Scientist: A tryptophan in a loop stands out at this site on corrinoid adenosyltransferase from Lentisphaeria, the target of our three-helix minibinder.

The target sequence is: MLDESAKGLLLNVTGDGKGKSTSAFGTVIRALGWGWNVLLLQFVKGTMETGEKRFFDSLHAPNLEFAQLGAGASWEPGDHAALARQGWLRAEKELVSPRWQLVVFDELNIALHYKWLPLDEVLGSLRSRRPDLNVMITGRYAPRELLDMSDLVSEIKAVRHPYERGIPARKGIDF

The starting binder is: GSEEIIEEIRKIMKKFLENAFDLKKLYELYKELEKVKEKVKDSDDEEVKMLVDLAMIIVENNIDAVEMLYYLFGV

Folding the sequences together gives this model.
């Protein structure tokens, strides 16, 4: 059993390479395996049926809560800032909730990059979170200020892709 | 222009929603989005560049989840 009284860590997985979401999903699975209560909140995506939603629903893990914040299709023109702000109001409440050992904010870096959420307010909420709460944030374009306050930063780089060598796309290698 | 790019994104994302568990199709759609991103990389239209990025993020996350199902659970 992990020491649940230890100081909570702030983790950020960023960069232009593949694997950011896979890292988050792997972290969730490991935490669930140790009996942790885990909250996974996705920014950017609205309430739509996606592969990851179907996957996490299929696990039937009683200690996992998964939610997509906002509504509809994010690739359409729209008031993305309003949707992100609604989602962040929930996220702020969860940061002080005694329920969770891990909260994952998938794609929060994107919401900050496009200025849908005020950076200083988000940083303030993270600093004021429950002291033993672990938080993992993912996405491209992580703001420098957020990385500076993080305990662990992982940057995934796109070093080489098979197409650069004329190799056809293959399952699991290209993405 | 920008309206044509937004419509191209819509067509790709419609196919994405119709093929959300087909890895081969998902890889093809992601490659189509990369071509759209290249078309707009120097555009002054920040919204269109953002919409392409958002579409790519959504498809990439879905690919990761479907790959997890295939590798972890043998589906």
């Amino acid at each position: 059993m992990l020491d649940e009284s230890a100081k909570g860590l702030l983790l950020n997985v960023t960069g232009d390479g593949k694997g950011k979401s896979t890292s988050a999903f792997g972290t969730v699975i490991r935490a669930l395996g140790w009996g942790w209560n885990v909250l996974l909140l996705q920014f950017v995506k609205g309430t739509m049926e996606t592969g990851e939603k179907r996957f996490f629903d299929s696990l039937h893990a009683p200690n996992l809560e998964f939610a997509q914040l906002g509504a509809g299709a994010s690739w359409e023109p729209g008031d993305h800032a309003a949707l992100a702000r609604q989602g962040w109001l929930r996220a702020e409440k969860e940061l002080v909730s005694p329920r969770w050992q891990l909260v994952v904010f998938d794609e929060l870096n994107i919401a900050l990059h496009y200025k849908w959420l005020p950076l200083d307010e988000v940083l303030g909420s993270l600093r004021s979170r429950r002291p033993d709460l672990n938080v993992m944030i993912t996405g491209r374009y992580a703001p420098r200020e957020l990385l500076d306050m993080s305990d662990l930063v992982s940057e995934i780089k796109a070093v080489r892709h098979p197409y650069e060598r004329g190799i056809p796309a293959r399952k699991g290698i290209d993405f | 222009g920008s309206e044509e790019i937004i419509e191209e994104i819509r067509k790709i994302m419609k196919k994405f929603l119709e093929n959300a568990f087909d890895l081969k199709k998902l890889y093809e759609l992601y490659k189509e989005l990369e071509k759209v991103k290249e078309k707009v990389k120097d555009s002054d239209d920040e919204e269109v560049k953002m919409l392409v990025d958002l579409a790519m993020i959504i498809v990439e996350n879905n690919i990761d989840a479907v790959e997890m199902l295939y590798y972890l659970f043998g589906v």

Colleague: That is the target's Trp75, contacted by binder helices 1 and 3. Every structure and outcome we discuss is computed, and none rests on a binding measurement.

Scientist: The first candidate mutates the binder's methionine 13 to valine, phenylalanine 21 to methionine and leucine 72 to glutamine. What happens?

Colleague: Predicted affinity falls, so the starting design stays. Originally, Met13 in helix 1 rests against target Trp75, and the loop residue Phe21 against target Gly51 and Arg54. The candidate cannot be placed reliably, leaving the cause open.

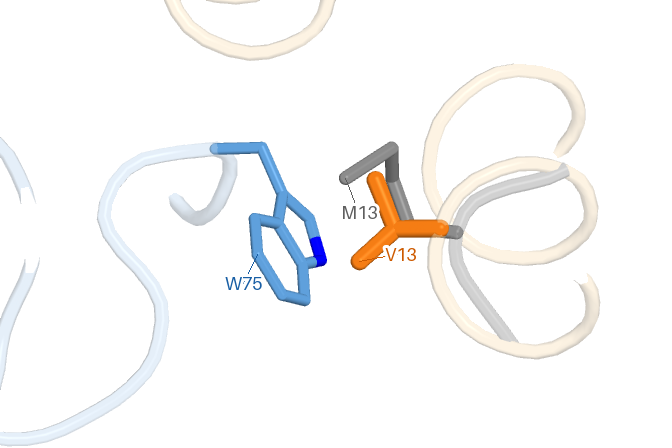
Methionine 13 to valine beside target Trp75, overlaid on the earlier pose, with the old side chain gray, the new orange and the target blue. Here and below, any dashes link polar atoms that lie close in one sampled model; the text follows the consensus of the predictions, so the two can differ.

Scientist: What about phenylalanine 73 to tyrosine, in helix 3?

Colleague: Predicted affinity rises sharply, making this the best design so far. The ring trades target Phe55 for Ser58, gaining a hydrogen bond, while binder Leu72 picks up Phe55. The added hydroxyl probably suits this polar spot.

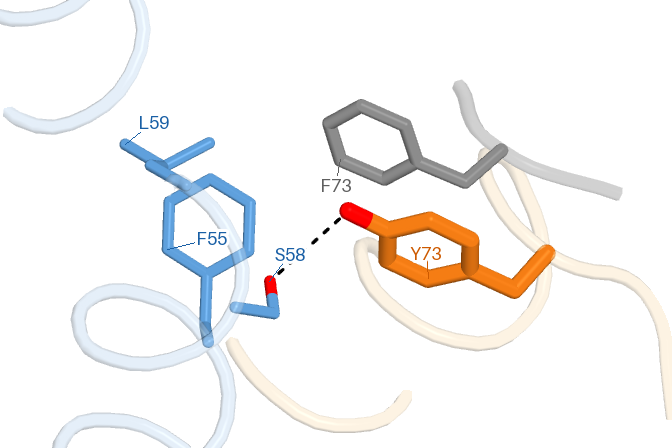
Phenylalanine 73 to tyrosine, with target Phe55, Ser58 and Leu59.

Scientist: On that design, phenylalanine 16 to tyrosine, isoleucine 58 to valine and methionine 68 to leucine?

Colleague: The set is predicted to be harmless, without benefit, and is not kept. In helix 3, Val58 retains target Trp75 but loses Val44 and Lys45, while Leu68 adds target Phe25. These changes may cancel. Tyr16, in helix 1, makes no lasting contact.

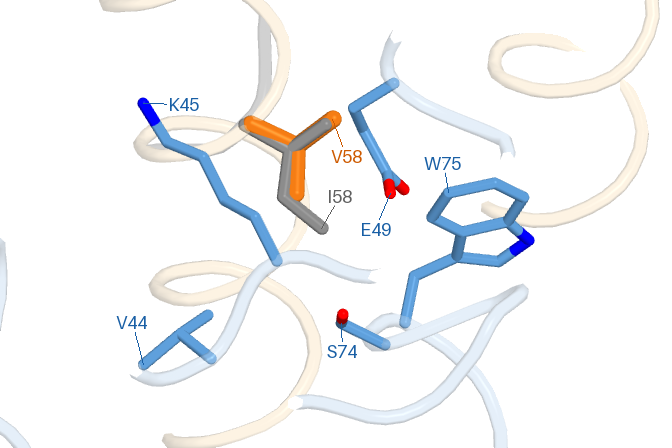
Isoleucine 58 to valine, with target Val44, Lys45 and Trp75.

Scientist: And alanine 20 to valine, methionine 68 to leucine and leucine 72 to valine?

Colleague: Together they are predicted to be harmful and are dropped. Val20, in the loop, still only grazes the target, Val72 keeps target Phe55, and Leu68 adds target Phe25 and Ile29. Contacts lost elsewhere, with target Thr50, Gly51 and Arg54, may outweigh the gains.

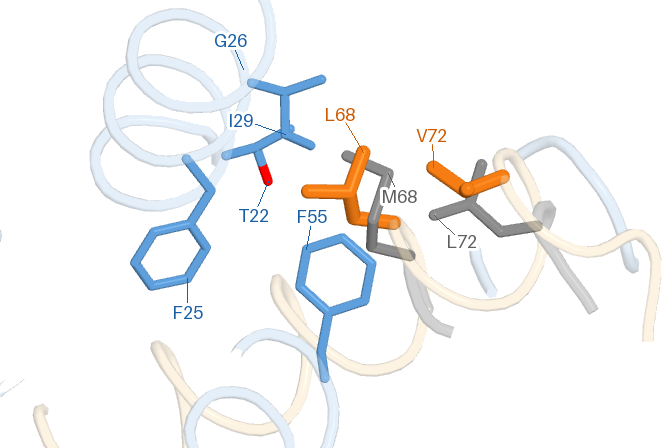
Methionine 68 to leucine and leucine 72 to valine, with target Phe25, Ile29 and Phe55.

Scientist: How about isoleucine 6 to leucine, isoleucine 58 to valine and aspartate 64 to glutamate?

Colleague: Predicted affinity rises, and all three carry forward. Asp64, in helix 3, forms a salt bridge with target Lys18. The longer glutamate instead hydrogen-bonds to the target backbone at Gly19, Ser21 and Thr22, and to Thr22's side chain. Backbone amides and hydroxyls suit a carboxylate, so this may explain the gain, though the mutation is not isolated. Leu6 loses target Pro77, and Val58 loses target Val44.

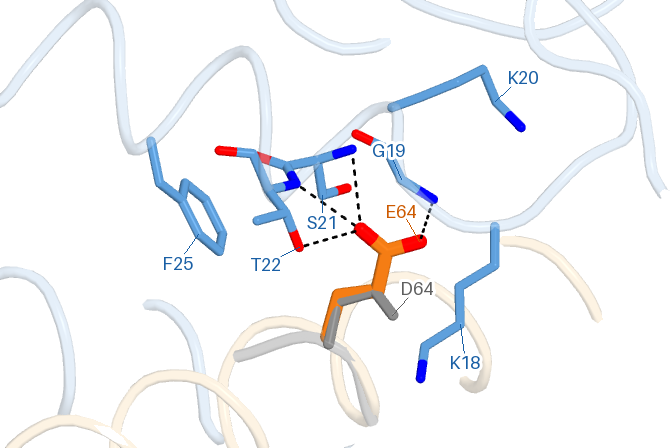
Aspartate 64 to glutamate, with target Lys18, Gly19, Ser21 and Thr22.

Scientist: Near the binder's C-terminus, leucine 69 to histidine, leucine 72 to valine and valine 75 to glutamine?

Colleague: This candidate is predicted to be helpful and becomes the best design so far. His69 and Val72 keep target Phe55, which binder Tyr73 now also reaches. However, His69 loses target Arg54 and position 75 stays unengaged, so the contacts explain little.

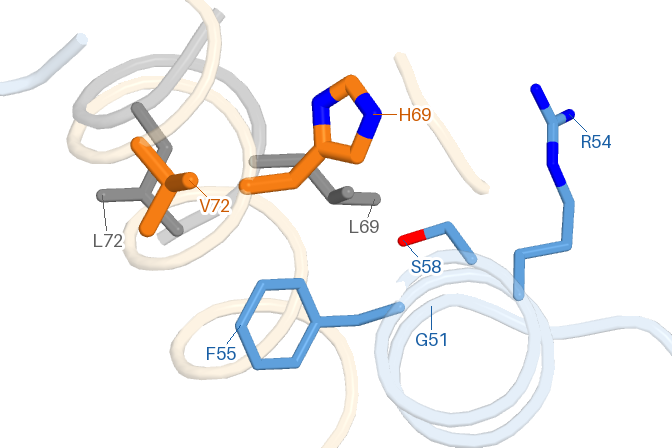
Leucine 69 to histidine and leucine 72 to valine, with target Arg54 and Phe55.

Scientist: What of phenylalanine 21 to tyrosine, leucine 54 to lysine and glutamate 60 to glutamine?

Colleague: Predicted affinity falls steeply, and none is kept. Tyr21 loses target Thr50 and Gly51. In helix 3, Gln60 gives up the salt bridge to target Arg140. Lys54 gains hydrogen bonds to target Ser74 and His80, but putting a charge beside target Val44 and Trp116 may be costly.

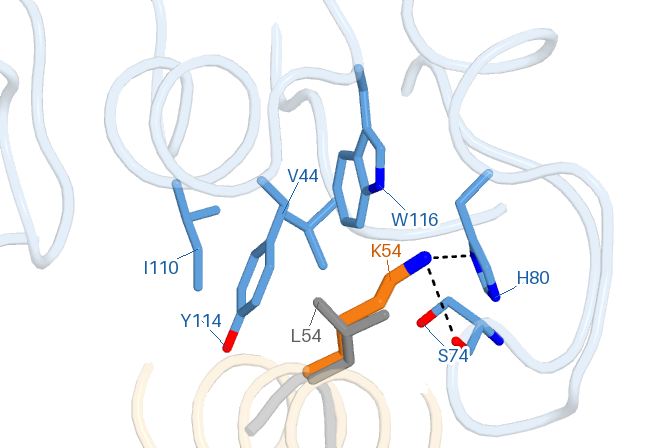
Leucine 54 to lysine, with target Val44, Ser74, His80 and Trp116.

Scientist: And asparagine 61 to aspartate alone, midway along helix 3?

Colleague: Predicted affinity is essentially unchanged, so asparagine stays. It hydrogen-bonds to target Ser21 and Glu107. Aspartate keeps the Ser21 bond and gains a salt bridge to target Lys45, but repulsion from target Glu52, Asp106 and Glu107 plausibly offsets that.

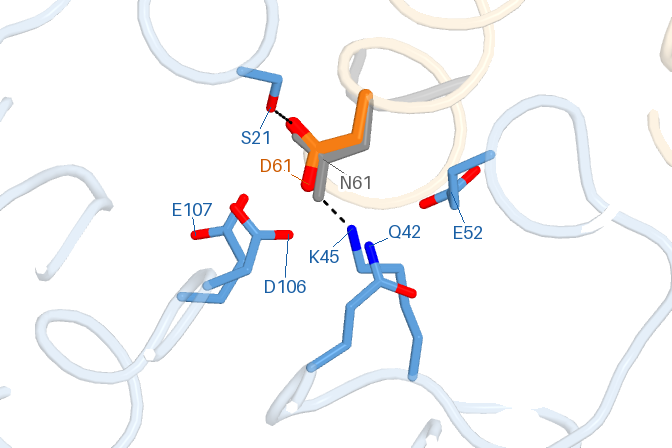
Asparagine 61 to aspartate, with target Ser21, Lys45, Glu52, Asp106 and Glu107.

Scientist: Suppose we take glutamate 47 to isoleucine, leucine 51 to methionine and glutamate 60 to asparagine?

Colleague: That is predicted to be very harmful and is discarded. Beforehand, Leu51 in helix 3 lies against target Trp75, Glu76 and Pro77, Glu47 skims that proline, and Glu60 pairs with target Arg140. Removing that charge is again a suspect, but no dependable pose emerges to check.

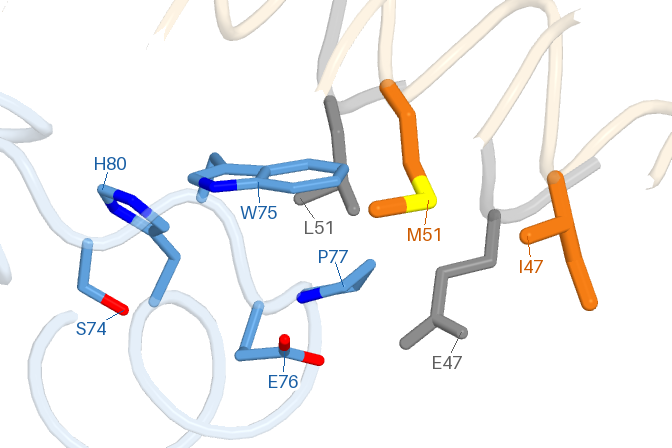
Leucine 51 to methionine and glutamate 47 to isoleucine, with target Trp75, Glu76 and Pro77.

Scientist: What does glutamate 64 to leucine do?

Colleague: Predicted affinity falls, so glutamate remains. Leucine still touches target Ser21 and Thr22, but its side chain cannot hydrogen-bond, and binder Glu60 also loses its salt bridge. This single mutation suggests that the pocket needs a polar partner.

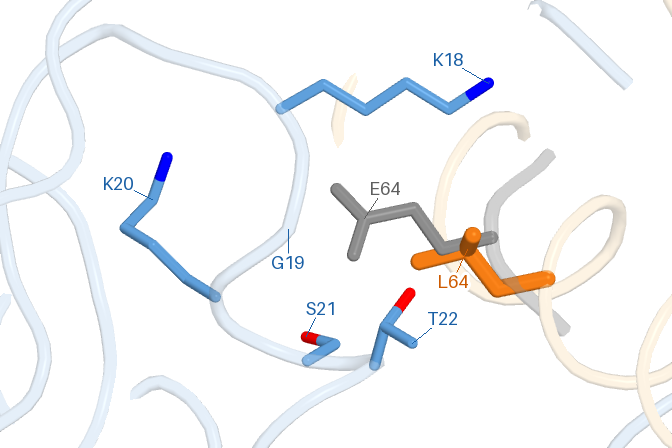
Glutamate 64 to leucine, with target Gly19, Ser21 and Thr22.

Scientist: Then glutamate 28 to glutamine, asparagine 62 to aspartate and alanine 65 to aspartate?

Colleague: A large fall in predicted affinity rules them out. In helix 3, Asp62 loses asparagine's hydrogen bond to the backbone of target Gly51. Asp65 bonds there instead, but brings negative charge near target Glu52, where alanine probably fits better. Position 28, in helix 2, stays out of contact.

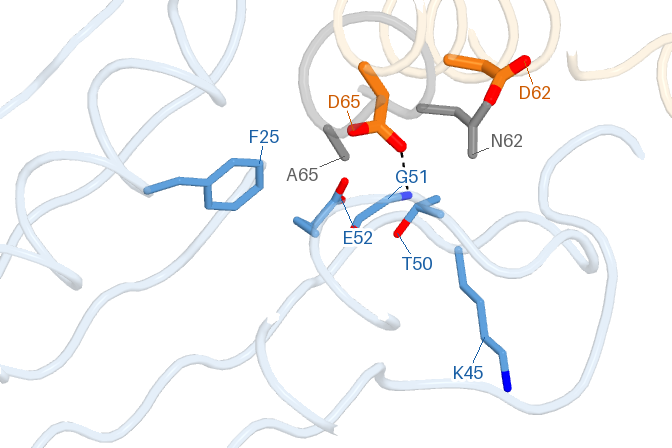
Alanine 65 to aspartate and asparagine 62 to aspartate, with target Gly51 and Glu52.

Scientist: How do leucine 17 to methionine, glutamate 47 to isoleucine and alanine 55 to glycine fare?

Colleague: They are predicted to be strongly harmful and are left behind. Leu17, in helix 1, sits against target Trp75, which binder Ala55 brushes. Methionine might disturb that fit and glycine might loosen helix 3, but the candidate's placement is too uncertain to say.

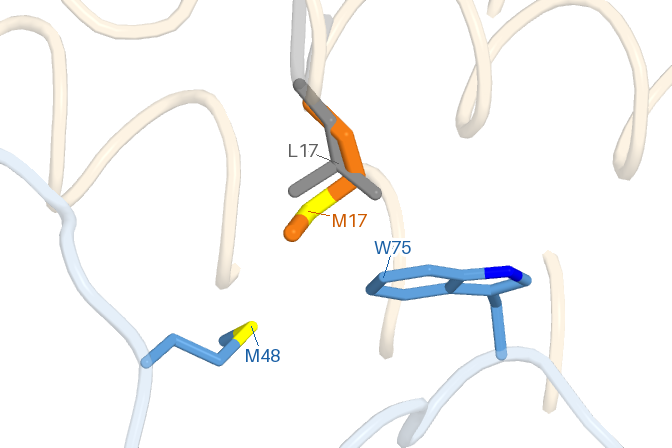
Leucine 17 to methionine, overlaid on the earlier pose, with target Met48 and Trp75.

Scientist: And arginine 10 to tyrosine, tyrosine 30 to phenylalanine and glutamate 64 to tyrosine?

Colleague: Predicted affinity falls far below that of the best design so far. Helix 1 loses Arg10's salt bridge to target Glu76, and helix 2 loses Tyr30's hydrogen bond to target Arg140. Tyr64 reaches target Phe25 but lacks glutamate's hydrogen bonds. Any of these losses could contribute.

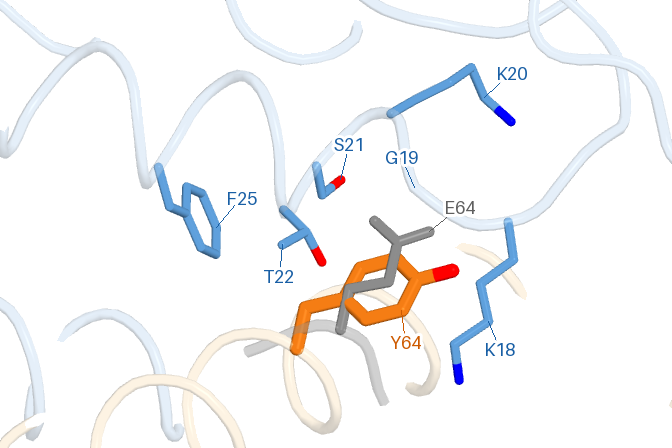
Glutamate 64 to tyrosine, with target Lys18, Ser21 and Phe25.

Scientist: What about tyrosine 27 to phenylalanine, leucine 51 to glutamine and isoleucine 63 to valine?

Colleague: The predicted harm is large, so nothing carries forward. Phe27, in helix 2, keeps target Tyr163, Gln51 loses target Glu76, and Val63 loses a faint contact with target Lys18. Polar glutamine may suit target Trp75 and Pro77 poorly, but such modest changes do not fully explain the drop.

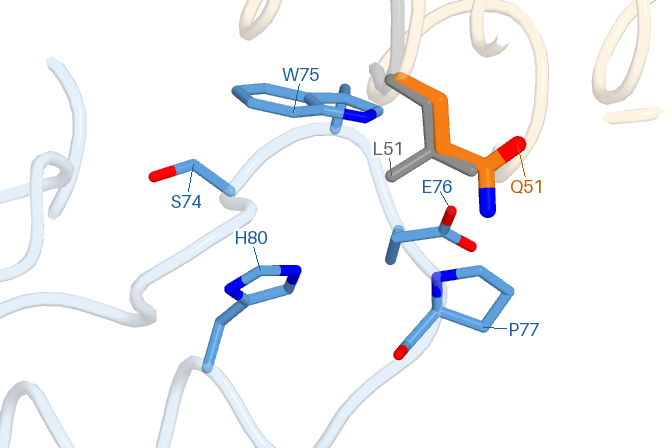
Leucine 51 to glutamine, with target Trp75, Glu76 and Pro77.

Scientist: Phenylalanine 21 to aspartate, methionine 50 to tyrosine and alanine 65 to serine?

Colleague: Predicted affinity falls heavily, and the candidate is set aside. Met50, in helix 3, nestles against target Tyr114 and Trp116, while binder Phe21 and Ala65 both meet target Gly51. Added bulk or polarity could spoil these fits, though there is no trustworthy new pose.

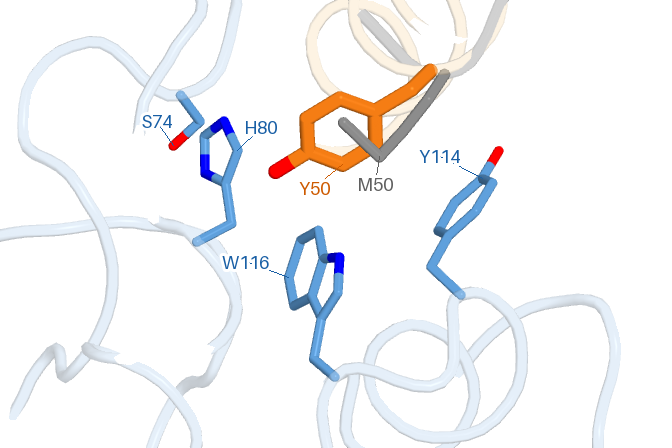
Methionine 50 to tyrosine, overlaid on the earlier pose, with target Tyr114 and Trp116.

Scientist: What follows from glutamate 28 to lysine?

Colleague: It is predicted to be harmless, with no gain, so glutamate stays. Neither side chain engages the target consistently, which probably explains why reversing the charge matters so little.

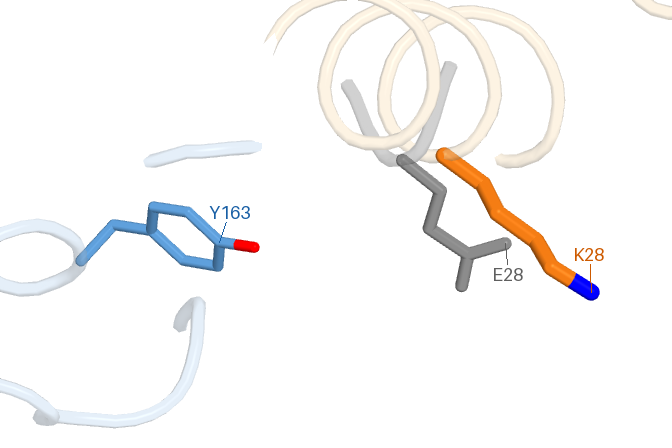
Glutamate 28 to lysine, with target Tyr163.

Scientist: And aspartate 53 to asparagine, in helix 3?

Colleague: Predicted affinity falls sharply, so aspartate stays. It hydrogen-bonds to target Tyr114 and Tyr141, whereas the asparagine candidate finds no reliable placement. The two side chains are similar in size, so those hydroxyls probably favor a charged acceptor.

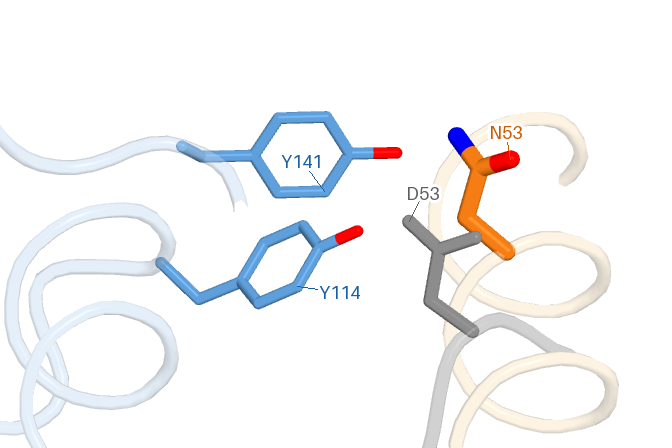
Aspartate 53 to asparagine, with target Tyr114 and Tyr141.

Scientist: Which design is best overall?

Colleague: The one combining isoleucine 6 to leucine, isoleucine 58 to valine, aspartate 64 to glutamate, leucine 69 to histidine, leucine 72 to valine, phenylalanine 73 to tyrosine and valine 75 to glutamine. Its predicted affinity is far above the starting design's, and its interface is modelled with confidence.

Its sequence is: GSEEILEEIRKIMKKFLENAFDLKKLYELYKELEKVKEKVKDSDDEEVKMLVDLAMIVVENNIEAVEMHYYVYGQ

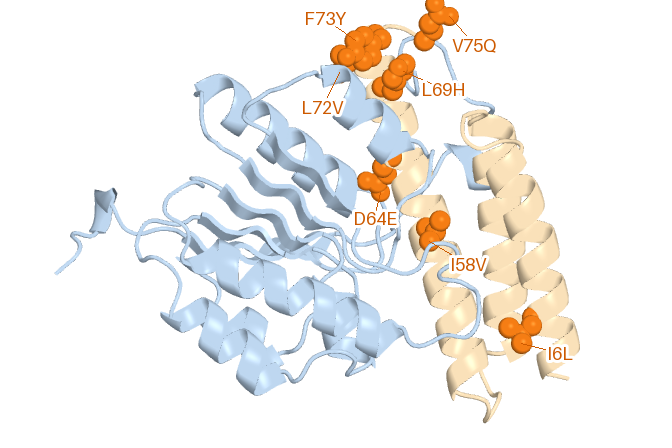
The final complex, with the target pale blue, the binder pale orange and the mutated side chains as orange spheres.

Scientist: So what does this target want from a binder?

Colleague: The predictions favor a polar center on helix 3, flanked by nonpolar packing. Single mutations give the clearest support for Asp53 facing target Tyr114 and Tyr141, Glu64 reaching the target backbone around Ser21, and Tyr73 bonding to target Ser58.

Contacts and grouped mutations suggest the rest, less firmly: nonpolar side chains at binder positions 9, 13, 17 and 51 around target Trp75, at 50 and 54 against target Trp116, and at 68 and 72 against target Phe55. They also favor keeping the binder's Phe21, Asn62 and small Ala65, with Arg10 facing target Glu76, and Glu60 and Tyr30 facing target Arg140.

Binder position 28 tolerates lysine, and 61 tolerates aspartate. The predictions argue against neutralizing the acids at 53 and 64, and probably 60, and more tentatively against putting polar groups in the nonpolar patches or an uncompensated negative charge beside target Glu52.